Side-chain swaps in a minibinder for a YdhG-like protein

The target, a bacterial YdhG-like domain-containing protein (possibly one domain of it): MKSPKFNSVEEYLASLDPTKERTLRSVIDLILTQFPELESKMSWNVPNIHRNGKYVVGVCAYKHHLTFSPWSFRVIENFKVRLGKFVLFKNCFQIPVDWEIDEELVKDLVRARLAELD

The starting design, a 73-residue minibinder: SMIEALEEIMEEAEENEDNAYELLQAVKKKFGSKISDSSVVKEVEKAIKTMGYEDAFPIVMFMFMQFVQELEQ

Modelled complex:
Amino acid sequence: MKSPKFNSVEEYLASLDPTKERTLRSVIDLILTQFPELESKMSWNVPNIHRNGKYVVGVCAYKHHLTFSPWSFRVIENFKVRLGKFVLFKNCFQIPVDWEIDEELVKDLVRARLAELD
Amino acid sequence: SMIEALEEIMEEAEENEDNAYELLQAVKKKFGSKISDSSVVKEVEKAIKTMGYEDAFPIVMFMFMQFVQELEQ
Repeated sequence: MKSPKFNSVEEYLASLDPTKERTLRSVIDLILTQFPELESKMSWNVPNIHRNGKYVVGVCAYKHHLTFSPWSFRVIENFKVRLGKFVLFKNCFQIPVDWEIDEELVKDLVRARLAELD
Repeated sequence: SMIEALEEIMEEAEENEDNAYELLQAVKKKFGSKISDSSVVKEVEKAIKTMGYEDAFPIVMFMFMQFVQELEQ
């Protein structure tokens, strides 16, 4: 089946099954609430969060997992121990579709990426 | 631009329901020598081996998205 092109983050989220939508929406909302200078937008047909055009976080849903990227190889490497329970790649990691969000981890990842951009 | 080319590849891959391996092959075909021996291809191949052809798709996407953006001026 052909994936539609999404015109907004809300349209993307509404296209997901309820469990994935709930989890990704919660992650995005947490970040935007805690870091009010950030904005969400669609890039590459997936949600991204940015500061003045600089990418901070990218997320997406896929068949069996969600993916979170802080857009940084260094942030992932520095968080390697805290991310040890996840399937980890150089610039992203996989989270369960029904992840019980670790809010402090998410906020710390965002802070670390923002520190690189400063 | 490389960003626009990658966006087209990803859109086609989603449209065709390509798996992660097919996405990797499409990126290698389009960018050729700019990418073929790069560390990003090796990391993507490792992700495919680790997670399988289906589940690695978002990893391939995020890896190449970042790689291409960093190659820009």

At one side of the site, the binder's first helix lies against target Trp44. Its third helix meets target Phe89 and Lys90, and the next loop passes target Lys63 and His64. Its fourth helix crosses the target's strands, touching the surrounding Trp44, Tyr62, Trp71 and Asn91.

All structures and effects on binding here come from computer models, not measurements. Each mutant is compared with the parent sequence, meaning the best design up to that point. Swapped residues always belong to the binder.

1. Problem: What happens on changing Asp18 to Phe, in the loop after the first helix? Solution: Predicted affinity decreases sharply. Asp18 only grazes target Tyr62, yet the mutant has no reliable docked position. So slight a contact does not explain the loss; a large hydrophobic ring may disturb a loop suited to a small polar residue.

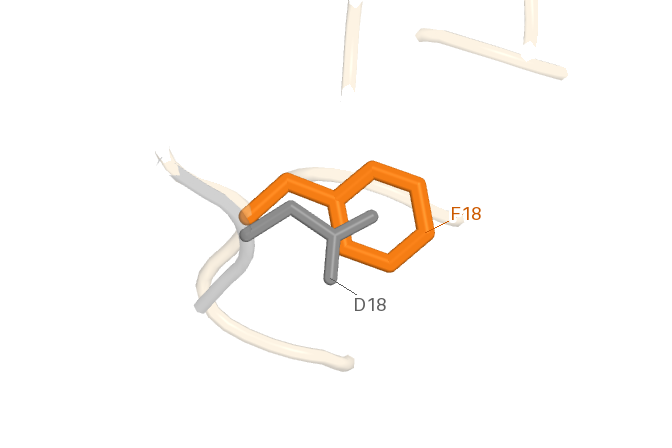
Asp18 to Phe, overlaid on the parent's pose with no target residue near enough to draw; close-ups show old side chains in gray, new ones in orange and target residues in blue. In every panel, a dashed line is a polar contact in that particular model; the text goes by what most predictions agree on, which may be fewer bonds.

2. Problem: How does Gln66 to Tyr, in the fourth helix, affect the design? Solution: The swap is expected to hurt. Gln66 rests against target Trp71, Phe73 and Asn91 and hydrogen-bonds to Asn91. With Tyr, the model cannot place the binder with confidence. A rigid ring probably cannot reproduce the fit of the flexible amide.

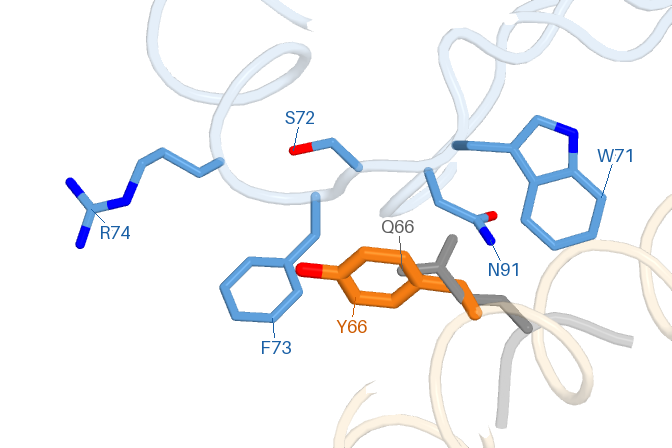
Gln66 to Tyr, with target Trp71, Phe73 and Asn91.

3. Problem: What follows from Glu7 to Lys in the first helix, together with Met63 to Ile in the fourth? Solution: This mutant is a much poorer predicted binder. In the parent sequence, Glu7 lies against target Trp44 and Met63 against target Lys90; the mutant's placement is uncertain. Either the charge reversal or the stiffer, branched Ile could be responsible.

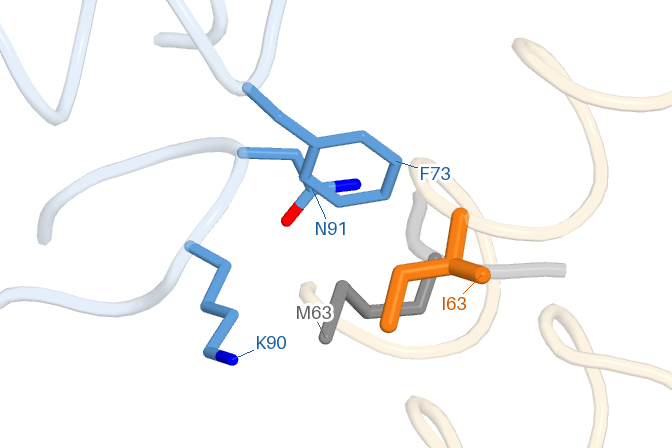
Met63 to Ile, with target Phe73, Lys90 and Asn91.

4. Problem: What about Glu7 to Ala, paired with Phe57 to Val in the fourth helix? Solution: The modelled interaction gets far weaker. Both swaps shorten side chains that touch target aromatics, Glu7 at Trp44 and Phe57 at Tyr62, and no dependable complex emerges. Lost packing is a plausible cause, though the two effects cannot be separated.

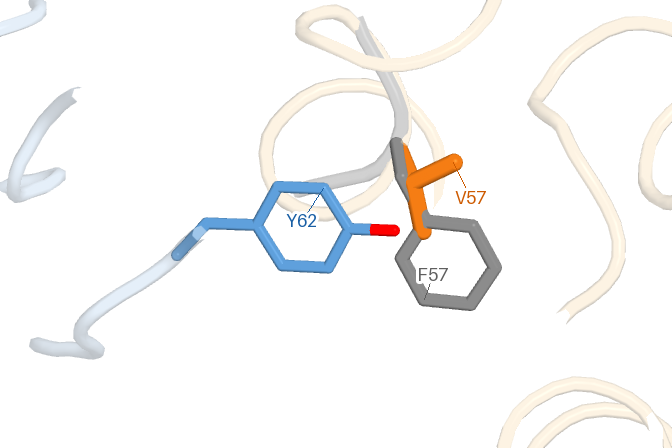
Phe57 to Val, overlaid on the parent's pose, with target Tyr62.

5. Problem: How does Gln66 to Asn compare with the parent sequence? Solution: It is predicted to weaken binding. Asn keeps the amide but is one carbon shorter, and the docking becomes unreliable. Taken with the Tyr mutant, this suggests that bonding to target Asn91 while lying against Trp71 and Phe73 takes both the right group and the right reach.

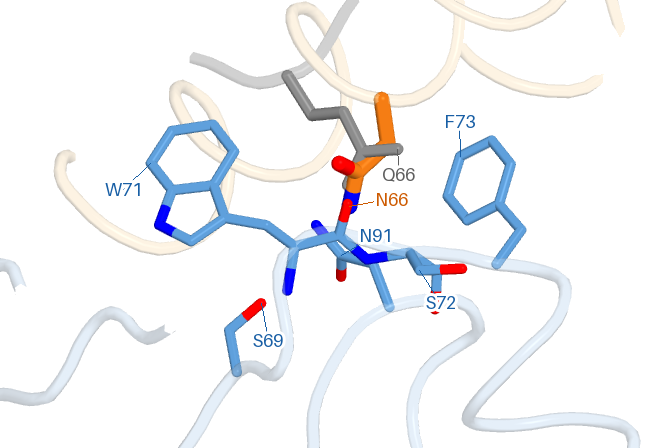
Gln66 to Asn, with target Trp71, Phe73 and Asn91.

6. Problem: What is the effect of Met51 to Leu, in the third helix? Solution: Predicted affinity increases. Leu touches target Phe89 and Gln94 just as Met does, while binder Ile59 loses its contact with Gln94. The contacts alone do not account for the gain, but the less flexible, helix-favoring Leu may sit against the Phe89 ring at lower cost. Leu51 is carried forward.

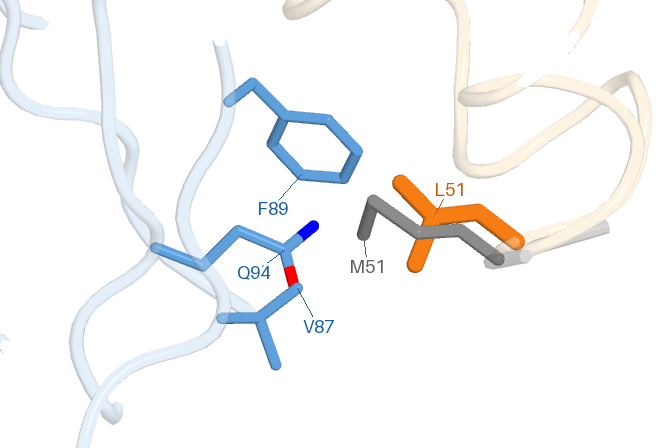
Met51 to Leu, with target Val87, Phe89 and Gln94.

7. Problem: What comes of two loop swaps, Glu17 to Gly and Asp55 to Glu? Solution: The pair is predicted to strengthen binding. Glu17 has no consistent partner in the current parent, and Gly just brushes target Met1. Asp55 only skims its neighbors, whereas the longer Glu settles against target His64. Elsewhere, binder Glu14 gains contact with target Ser3, binder Gln66 bonds to the backbone of target Ser72, and binder Phe62 loses contact with target Trp71. Extra reach and a more pliable loop could each contribute, and both swaps enter the parent sequence.

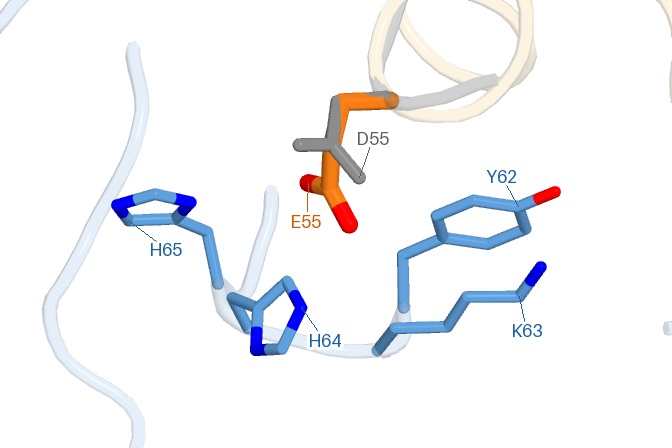
Asp55 to Glu, with target Tyr62, Lys63, His64 and His65.

8. Problem: How does the design respond to Leu51 to Tyr along with Glu55 to Asp? Solution: Together they are expected to hurt a great deal. The parent has Leu51 against target Phe89 and Gln94, and Glu55 against target His64, but the mutant finds no convincing pose. Earlier designs dock with Asp55, which casts suspicion on the bulky Tyr without isolating its effect.

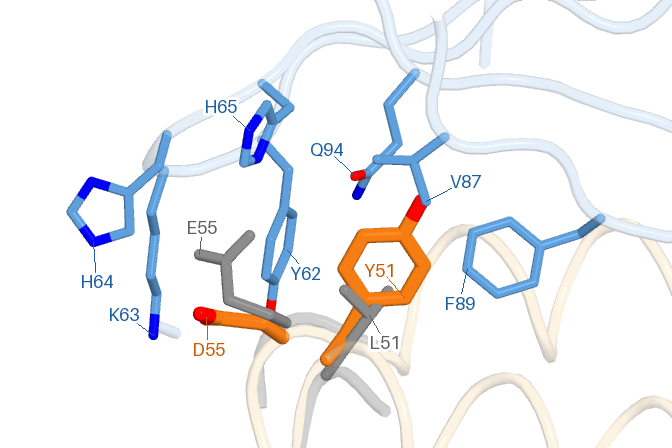
Leu51 to Tyr and Glu55 to Asp, overlaid on the parent's pose, with target His64, Phe89 and Gln94.

9. Problem: What does Glu55 to His do? Solution: The result is a far poorer predicted binder. Glu55 lies against target His64, whereas with His the model settles on no trustworthy arrangement. This target loop carries Lys63, His64 and His65, so it probably suits a negative charge better than another histidine.

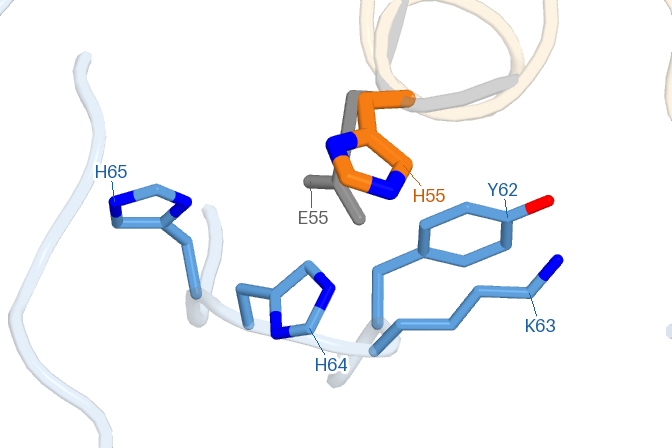
Glu55 to His, overlaid on the parent's pose, with target Lys63, His64 and His65.

10. Problem: What happens with Met10 to Leu in the first helix and Met65 to Tyr in the fourth? Solution: Predicted affinity decreases steeply. Both methionines touch target Trp44, and Met65 also reaches target Trp71. The mutant's binding mode is unresolved. Flexible Met may mold around these rings better than a branched or aromatic side chain, although either swap could account for the loss.

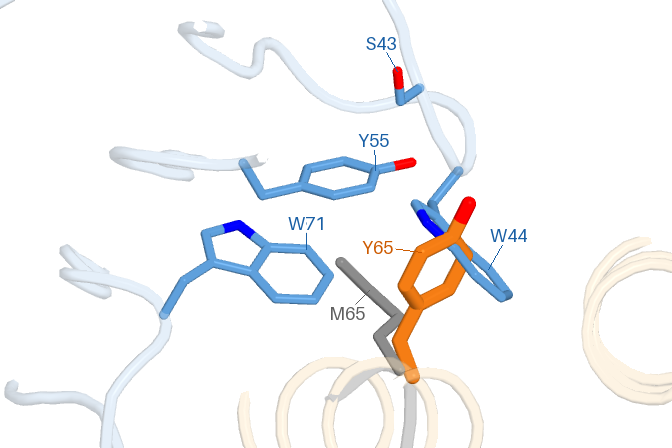
Met65 to Tyr, overlaid on the parent's pose, with target Trp44, Tyr55 and Trp71.

11. Problem: How does Glu55 to Tyr fare? Solution: It is predicted to weaken binding greatly. Tyr might in principle stack on target His64, which Glu55 touches, but no credible complex forms in the model. As with His, a ring replaces an acid, supporting the idea that this target loop prefers a flexible, negatively charged partner.

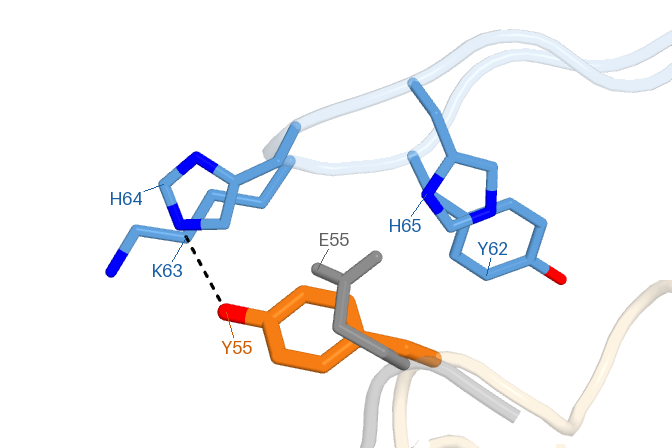
Glu55 to Tyr, with target Tyr62, Lys63, His64 and His65.

12. Problem: What is the outcome of Met61 to Phe, in the fourth helix? Solution: The modelled interaction gets much weaker. Met61 makes only glancing contact with target Trp44, Val46 and Cys60, and with Phe the binder's position becomes doubtful. The space between those residues may be the wrong shape for a broad, rigid ring.

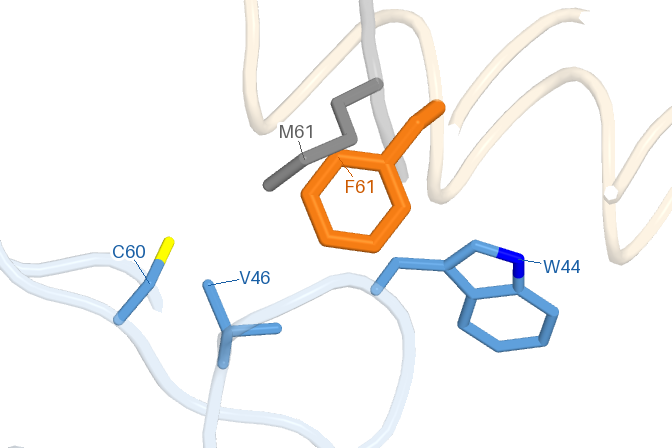
Met61 to Phe, with target Trp44, Val46 and Cys60.

13. Problem: What results from combining Met61 to Thr with Gln66 to Val? Solution: The combination is expected to hurt badly. Thr61 rests on target Trp44, and Val66 still touches target Trp71 and Phe73, but Val cannot make Gln's hydrogen bonds to target Asn91 and the Ser72 backbone. The binder shifts, with its Ile3 and Leu6 leaving target Trp44 and its Glu14 leaving target Ser3. The missing amide is a likely factor, though both new residues are also beta-branched, which helices tend to disfavor.

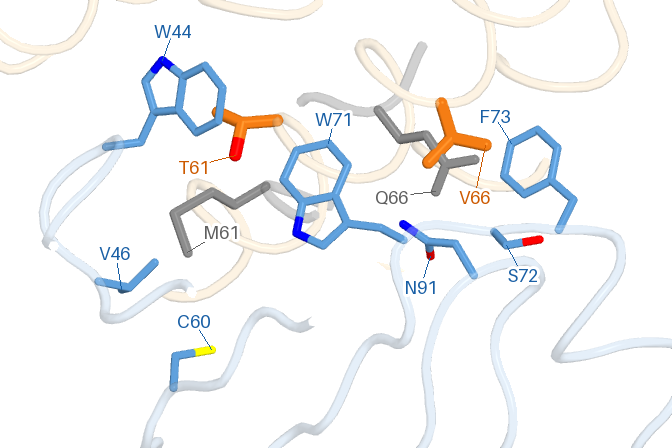
Met61 to Thr and Gln66 to Val, with target Trp44, Trp71, Phe73 and Asn91.

14. Problem: What is the effect of Asp18 to Asn? Solution: Predicted affinity is about the same. In the current parent, Asp18 touches target Tyr62 and hydrogen-bonds to it. Asn keeps the touch but bonds to target Ser3 instead. Given the earlier Phe mutant, small size and polarity seem to matter more here than charge. The parent sequence retains Asp18.

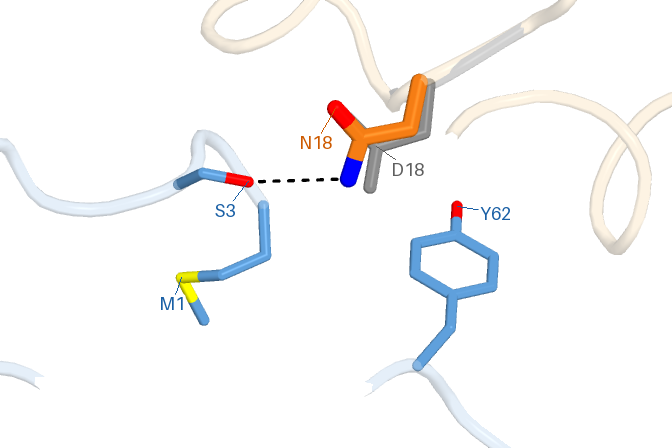
Asp18 to Asn, with target Met1, Ser3 and Tyr62.

15. Problem: What does Met61 to Lys do? Solution: This mutant is a far better predicted binder. Where Met only brushes the target, Lys lies along target Trp44 and hydrogen-bonds to its backbone. Binder Val68 also comes against Trp44 and binder Glu55 bonds to the backbone of target His64, although binder Asp18 and Glu54 lose their links to target Tyr62. A slender chain ending in a hydrogen-bond donor appears to offer what Met, Phe and Thr cannot. Lys61 joins the parent sequence.

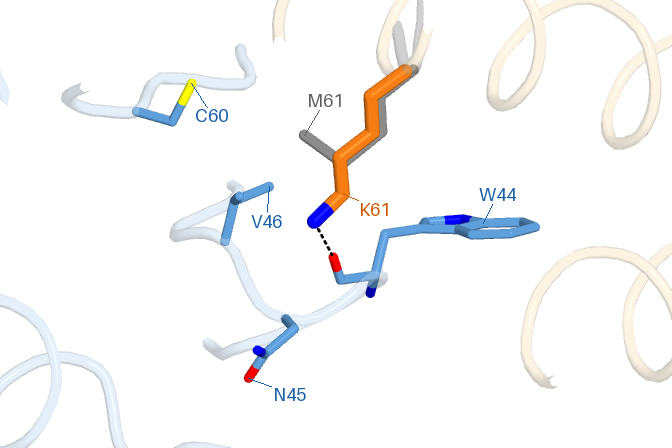
Met61 to Lys, with target Trp44, Asn45, Val46 and Cys60.

16. Problem: How does Gly17 to Thr affect the design? Solution: A large decrease in affinity is predicted. Both residues only graze the target around Met1, so the visible losses lie elsewhere: binder Glu14 leaves target Ser3, binder Phe57 leaves target Tyr62, and binder Glu55 loses a hydrogen bond to target His65. Branched Thr may restrict a loop shape that Gly adopts easily, altering how the binder sits.

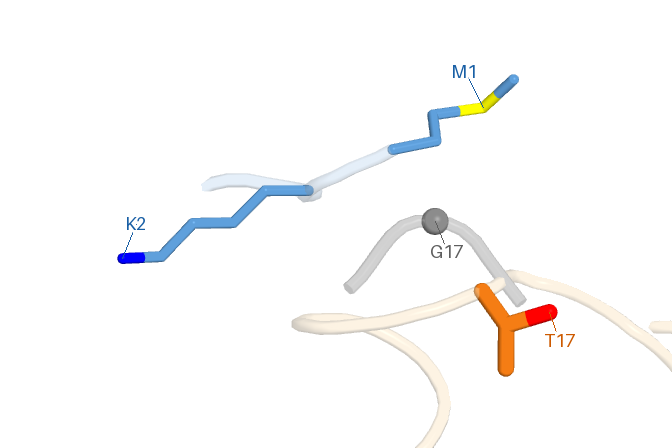
Gly17 to Thr, with target Met1 and Lys2.

17. Problem: What follows from Glu54 to Leu, in the loop before the fourth helix? Solution: The modelled interaction gets a great deal weaker. Glu54 forms a salt bridge with target Lys63, while uncharged Leu hardly reaches Lys63 or Tyr62. Binder Val68 also loses contact with target Trp44. The missing charge pair is the likeliest cause.

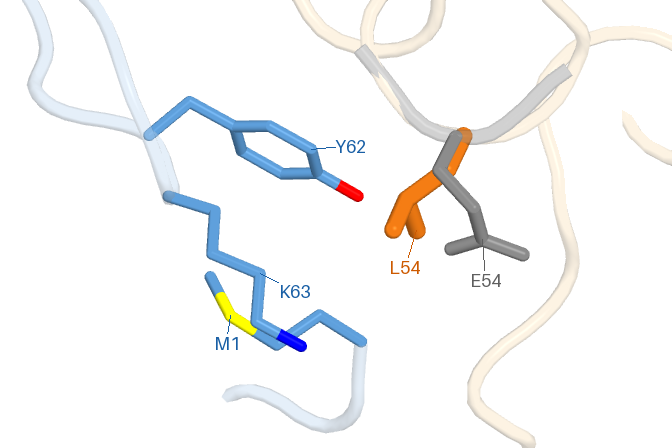
Glu54 to Leu, with target Met1, Tyr62 and Lys63.

18. Problem: What about Met65 to Phe together with Gln69 to Glu, both in the fourth helix? Solution: The pair is predicted to weaken binding. Phe65 keeps Met's contacts with target Trp44 and Trp71. Glu69 holds on to Trp71 but gives up Gln's contacts with target Trp44 and Tyr55, including the hydrogen bond to Tyr55. Binder Leu6, Met10 and Val68 all come away from Trp44, and a new salt bridge from binder Glu11 to target Lys5 apparently does not compensate. Either swap could be loosening the packing around Trp44.

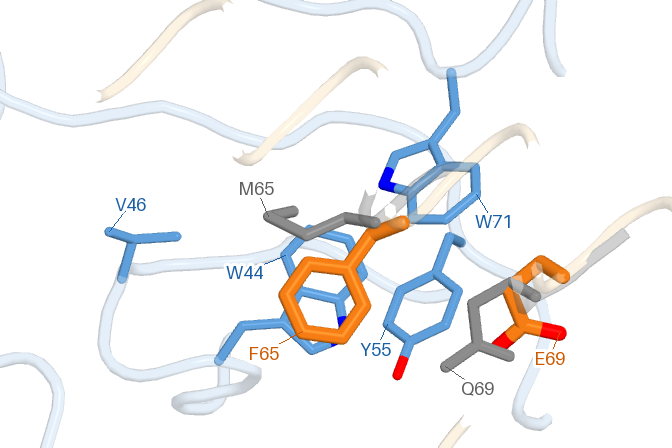
Met65 to Phe and Gln69 to Glu, with target Trp44, Tyr55 and Trp71.

The best design overall is mutant 15, which carries Glu17 to Gly, Met51 to Leu, Asp55 to Glu and Met61 to Lys. It is a far better predicted binder than the starting design, and its interface is modelled with confidence.

Its sequence: SMIEALEEIMEEAEENGDNAYELLQAVKKKFGSKISDSSVVKEVEKAIKTLGYEEAFPIVKFMFMQFVQELEQ

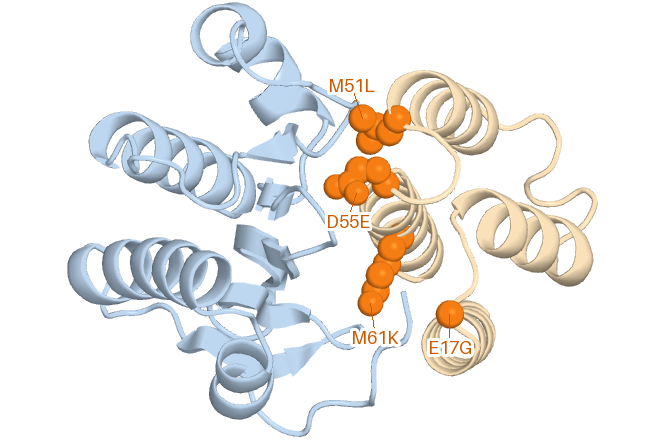
The whole final complex, with the target in pale blue, the binder in pale orange and side chains that differ from the start as orange spheres.

What does this target want from a binder? The predictions favor close packing around target Trp44, supplied by binder Ile3, Leu6, Glu7, Met10, Met65, Val68 and Gln69. At binder position 61 they favor Lys, long enough to lie along that tryptophan and bond to its backbone. Binder Gln66 and Gln69 provide amides that bond to target Asn91 and Tyr55, respectively, while resting against target Trp71.

The models also favor acids at binder positions 54 and 55, facing target Lys63, His64 and His65, and Leu at binder position 51 against target Phe89. Binder Phe57 meets target Tyr62, and binder Phe62 covers the target's strands, though Phe62 is never swapped here. In the binder's first loop, Gly is preferred to Thr at position 17, and Asp or Asn suits position 18.

The predictions argue against rings at binder positions 18, 55, 61 and 66, against shortening Gln66, and against removing the charge of Glu54. Rings at binder positions 51 and 65 also look unfavorable, although they appear only alongside other swaps.